# Substitutions in a minibinder against a Clostridium perfringens AraC family regulator

The target was an AraC family transcriptional regulator from Clostridium perfringens, or possibly one domain of it.

Target sequence: MDRFDRQLELADGIETEYLRILYYTFEKNYKDTYKSYEYKRLCTIVDGEKNVRINNGKNIIYDSSKYMLLPPNSSVEMKIEKPTKALVLELNEDLINTVSEIAYDLNMSLPSFSSKFKKIMGMTPNDYLTNLKLNEAARLLKFSSVTEVAYDLGYENISHFIKLFKKKFGLTPKQYSLKYSGEVIKIQ

Starting binder: MKIKLKDGSIAEIEKDEAGNVYAYISEEKKSEDNIPKYIEYYEELKEYFEKFDPDVNNILIIIFN

All structures and outcomes below were predicted rather than measured, and real binding may differ.

## Round 1: K30P and E32L

The binder loop substitutions K30P and E32L were predicted to be beneficial. K30 had hydrogen-bonded to the backbone of target S64 and lain along S65 to Y67; in a shifted pose, proline rested on target L42 and Y67. L32 gave up the glutamate's hydrogen bond to target Y67 and found no steady partner, while binder K29 and I63 gained contact with that ring. Nonpolar packing may have outweighed the lost bonds. This variant became the template, the best design so far and the basis for further substitutions.

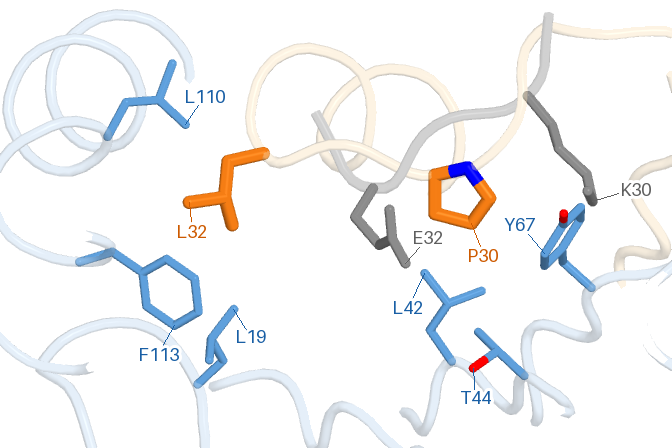
E32L and K30P near target L42, T44 and Y67, with the old binder laid onto the new pose, old side chains in gray, new ones in orange and target residues in blue. Only one of the repeated predictions is pictured each time, with dashes for its possible hydrogen bonds; the description keeps to bonds found in a majority of the models.

## Round 2: K29E, L32E and I63E

K29E, L32E and I63E were strongly disfavored by the calculation. Binder K29 in the loop and I63 in strand 4 had both leaned on target Y67, with I63 also pairing with its backbone; L32 had lacked a steady partner. The variant could not be placed reliably, so a penalty for acidic groups near that ring was only a conjecture. The template was retained.

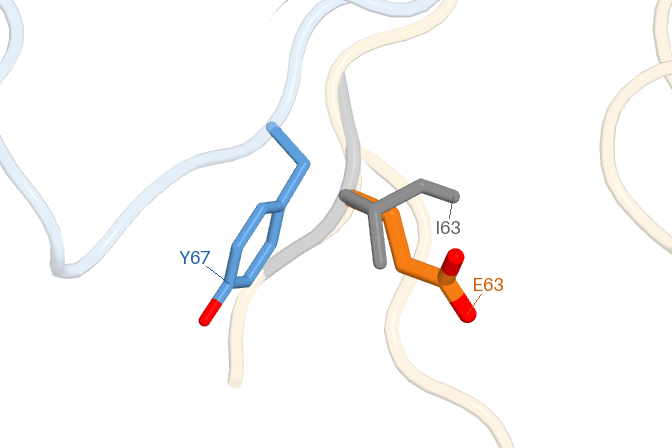
I63E beside target Y67, with the variant laid onto the earlier design's pose.

## Round 3: N20Q and N65H

With N20Q and N65H, the design ranked lower and was set aside. N20, in binder strand 3, had hydrogen-bonded to the backbone of target I54 and N55, whereas the longer glutamine bonded only to N55. The pose shifted, and binder N58 lost its hold on target N55. Either terminal residue merely grazed target S65, so the added length at position 20 was the likelier cause, though it was not isolated.

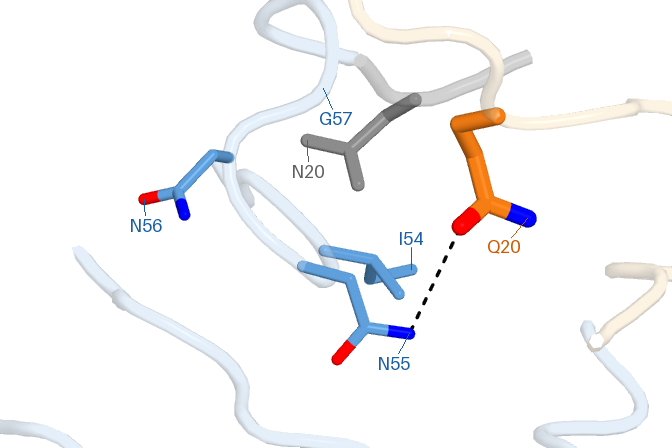
N20Q beside target I54, N55, N56 and G57.

## Round 4: Y38F and E43D

The helix substitutions Y38F and E43D were predicted to be deleterious and were not kept. Binder E43 had formed a salt bridge with target K40, which aspartate, one methylene shorter, scarcely reached. Y38 had rested against target L42, while phenylalanine only brushed target L69. Either loss could have mattered, although both changes were chemically conservative.

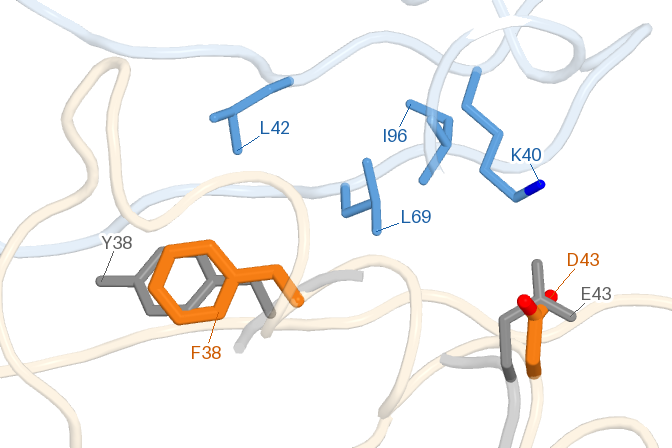
E43D and Y38F with target K40, L42, L69 and I96.

## Round 5: E14W and Y22W

E14W and Y22W, in binder strands 2 and 3, ranked far below the template, which stayed in place. Both original residues had held target K58, E14 by a salt bridge and Y22 by packing and a hydrogen bond to its backbone. W14 had no lasting contact, and W22 lay against target I54 and I60. The larger rings apparently could not replace the polar grip on this target loop.

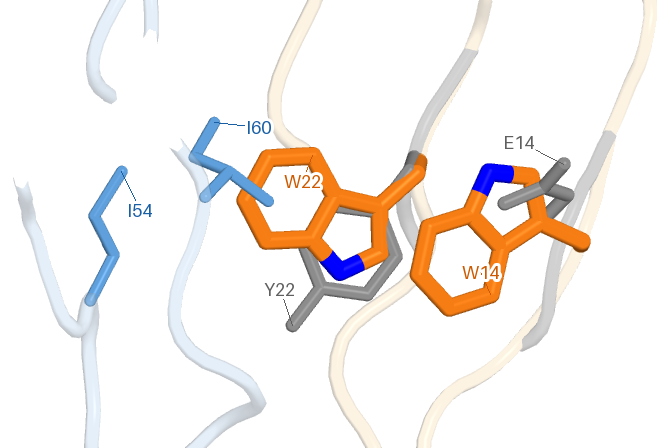
Y22W and E14W with target I54 and I60, the old binder laid onto the new pose.

## Round 6: E17D, E40L and E50K

The calculation strongly favored E17D, E40L and E50K, and all were carried forward. None of these glutamates had engaged the target steadily, nor did the new D17 in a loop or K50 in the helix. Helix residue L40, however, settled against target V99 and A103, a nonpolar surface better suited to leucine than to a carboxylate. The pose shifted, bringing binder L32 onto target Y67 and L129 and letting binder D33 bond to the backbone of target N126. The contacts pointed to E40L, but it was not tested alone.

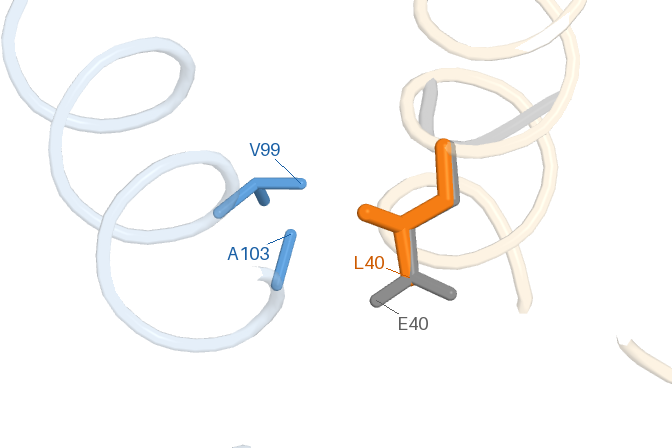
E40L with target V99 and A103, the old binder laid onto the new pose.

## Round 7: P30Y and I61M

P30Y with I61M was predicted to be highly deleterious, leaving the template unchanged. The loop proline had touched target Y67, and I61 in strand 4 had met target L69 through both backbone and side chain. Tyrosine would loosen the loop's backbone while adding bulk, but no dependable pose emerged to explain the result.

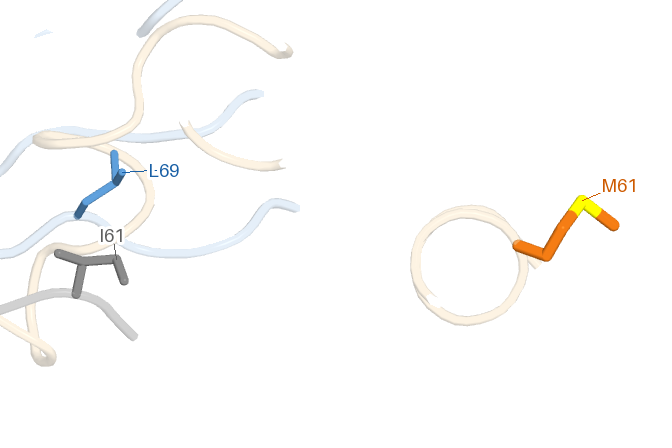
I61M beside target L69, with the variant laid onto the earlier design's pose.

## Round 8: Y22F and Y38A

The variant carrying Y22F and Y38A ranked far lower and was discarded. F22 still lay against target K58 and I60 but, lacking the hydroxyl, lost the bond to the K58 backbone. Helix position 38 made only marginal contact before and after, yet binder L32 parted from target Y67. The missing hydrogen bond, a loss of support from the Y38 ring, or both may have been responsible.

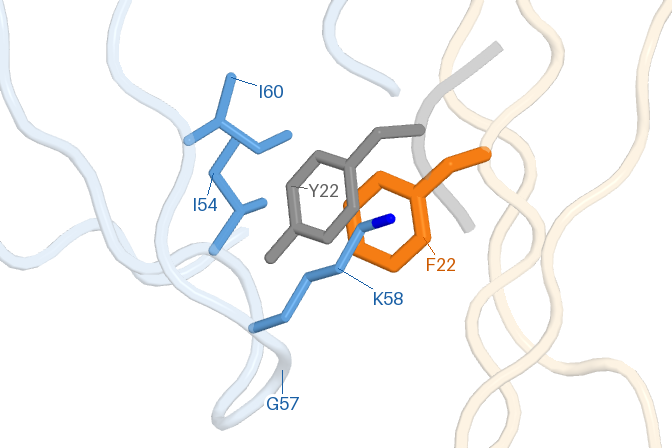
Y22F with target I54, G57, K58 and I60.

## Round 9: Y24F and N34D

Y24F and N34D ranked higher and entered the template. In binder strand 3, F24 gave up the tyrosine's hydrogen bond to target K58 and kept no steady contact. Loop position 34 had none in either form, and binder L60 moved off target M68 and L70. The contacts did not explain the gain, although the Y24 bond was evidently dispensable in this setting.

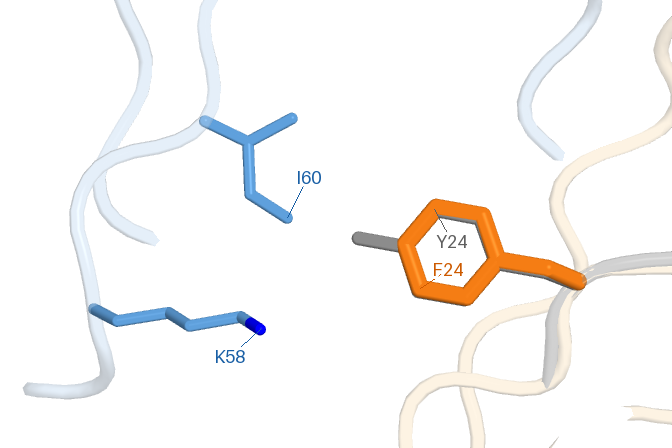
Y24F with target K58 and I60.

## Round 10: L32I, I35L and E44W

L32I, I35L and E44W were disfavored, and none was adopted. By now binder L32 sat among target L42, T44, Y67, P125 and L129, with a backbone hydrogen bond to N126. Isoleucine stayed in this pocket but lost that bond and the T44 contact, perhaps because it branches closer to the backbone. In the helix, L35 met target L42, L91 and F113 as I35 had, and position 44 remained unengaged. Binder D33 also lost its bond to target T124.

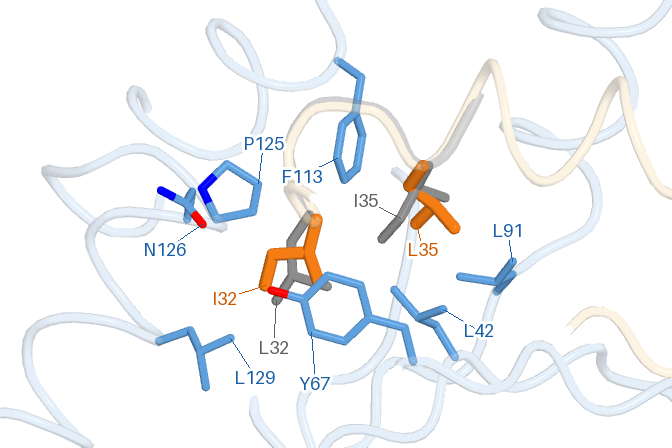
L32I and I35L among target L42, Y67, L91, F113, P125, N126 and L129.

## Round 11: L32F and I63E

L32F and I63E ranked far below the template and were dropped. The phenyl ring extended to target L87 and L89, but the backbone bond to target N126 disappeared. E63 lost the backbone pairing with target Y67 and only skimmed that region, while binder N58 and I62 left target N55 and K66, respectively. A loosened strand 4 was a plausible cause, consistent with round 2, although crowding by F32 could not be excluded.

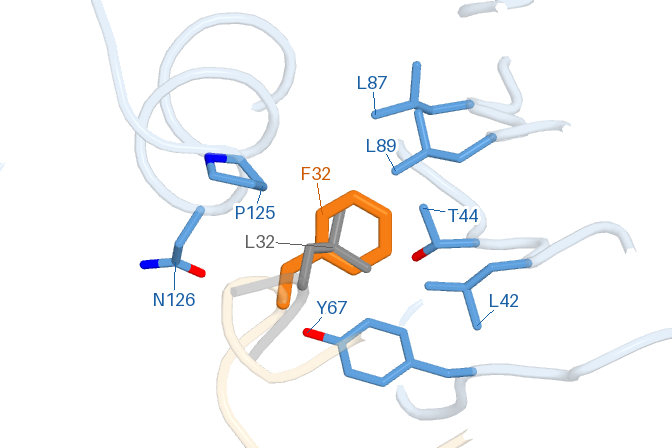
L32F among target L42, T44, Y67, L87, L89, P125 and N126.

## Round 12: E43Q and I61M

The calculation disfavored E43Q with I61M, so the template stood. Neutral Q43 lost the salt bridge to target K40, whereas M61 preserved both the backbone pairing and the side-chain contact with target L69. Taken with round 4, this suggested that binder position 43 needed both charge and reach, though methionine may have carried its own cost.

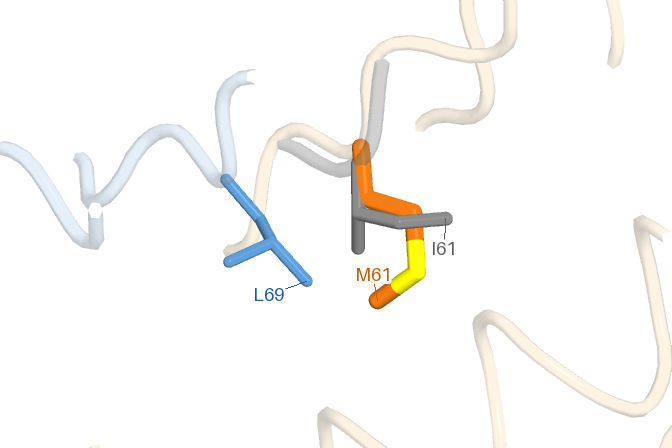
I61M beside target L69.

## Round 13: I59V and F64N

I59V and F64N, both in binder strand 4, were predicted to be deleterious and were not retained. I59 had lightly touched target L69 and P71, and the smaller valine brushed only P71. N64 sat more firmly on target K66 than phenylalanine had, and binder N65 gained backbone pairing with target S65. Against these gains, binder N58 lost its hydrogen bond to target N55, so the contacts gave no clear explanation.

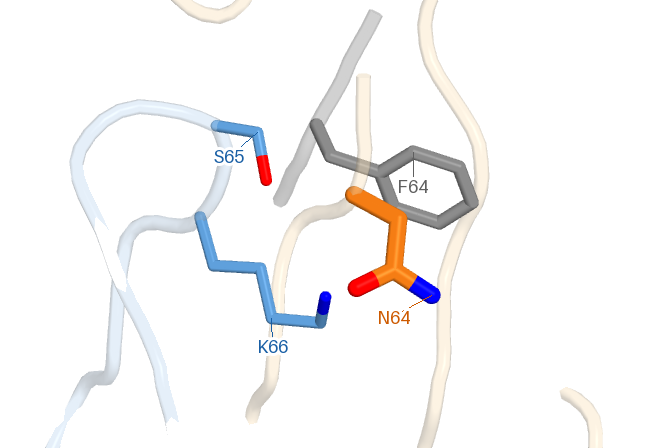
F64N with target S65 and K66.

## Round 14: Y42G, E43Q and I63K

Y42G, E43Q and I63K were strongly disfavored, and the template was kept. Glycine removed the ring that had covered target K40 and P71, and may also have destabilized the binder helix. Q43 exchanged the salt bridge to target K40 for a hydrogen bond to target S100. K63 lay against target K66 but lost the backbone pairing with Y67, as glutamate had in round 11. The cost could not be apportioned among these changes.

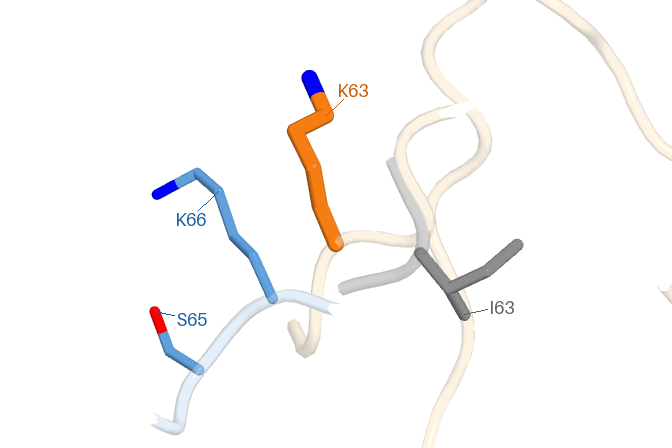
I63K with target S65 and K66, the old binder laid onto the new pose.

## Round 15: E14Q and Y38V

E14Q and Y38V ranked far lower and were not carried forward. Q14 reduced the salt bridge with target K58 to a hydrogen bond. V38 made closer contact with target L69 than tyrosine had, but binder N20 and N58 lost hydrogen bonds to target N55, and binder L32 its bond to target N126. The charge at position 14 may have mattered, as may an indirect supporting role for Y38.

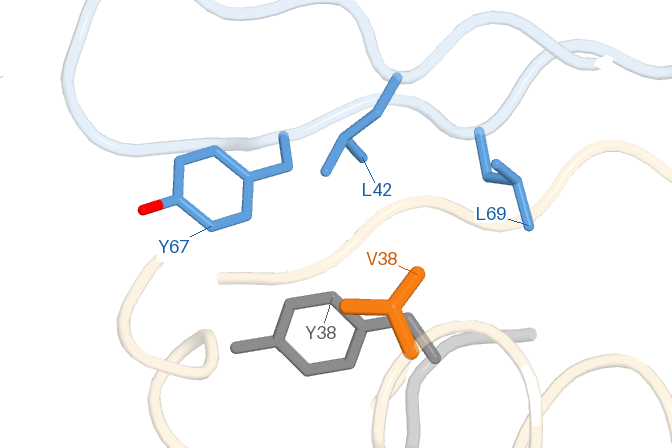
Y38V with target L42, Y67 and L69.

## The design with Y24F, K30P, E32L, N34D, E17D, E40L and E50K

The template from round 9 was the best design overall. It ranked far above the starting binder, and its interface was predicted with confidence.

Final binder: MKIKLKDGSIAEIEKDDAGNVYAFISEEKPSLDDIPKYILYYEELKEYFKKFDPDVNNILIIIFN

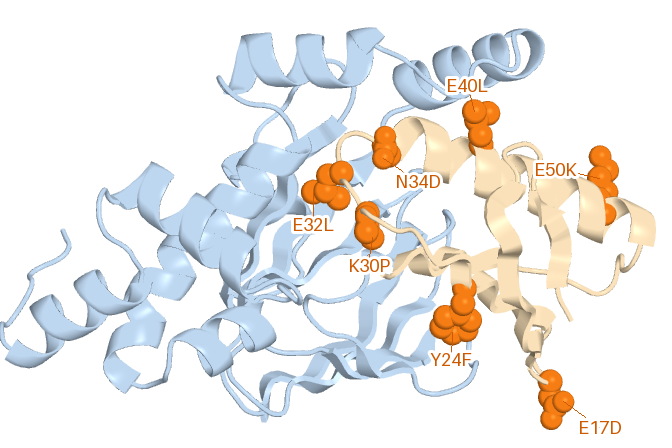
The whole final complex, with the target in pale blue, the binder in pale orange and the side chains that differ from the start as orange spheres.

## What the predictions favored

The predictions favored a binder that paired a strand with the target and laid aliphatic side chains on its nonpolar surface. Binder I61 and I63 supplied the pairing, with target L69 and Y67. In the loop, P30 rested on target Y67 and L32 occupied the pocket around target L42, Y67 and L129. Binder I35, P36, I39 and L40 covered a patch including target L91, V99, A103 and F113.

Around this core, the preferred polar groups were glutamates at binder positions 14 and 43 for target K58 and K40, asparagines at 20 and 58 for target N55, and a tyrosine at 22 for the target K58 backbone. Designs that kept binder Y38 and Y42 also fared better.

The calculation argued against either charge at binder position 63, shortened or neutralized salt-bridge partners, and replacement of L32 or Y22, even when new contacts appeared. Because substitutions always came in groups, each of these preferences remained an inference.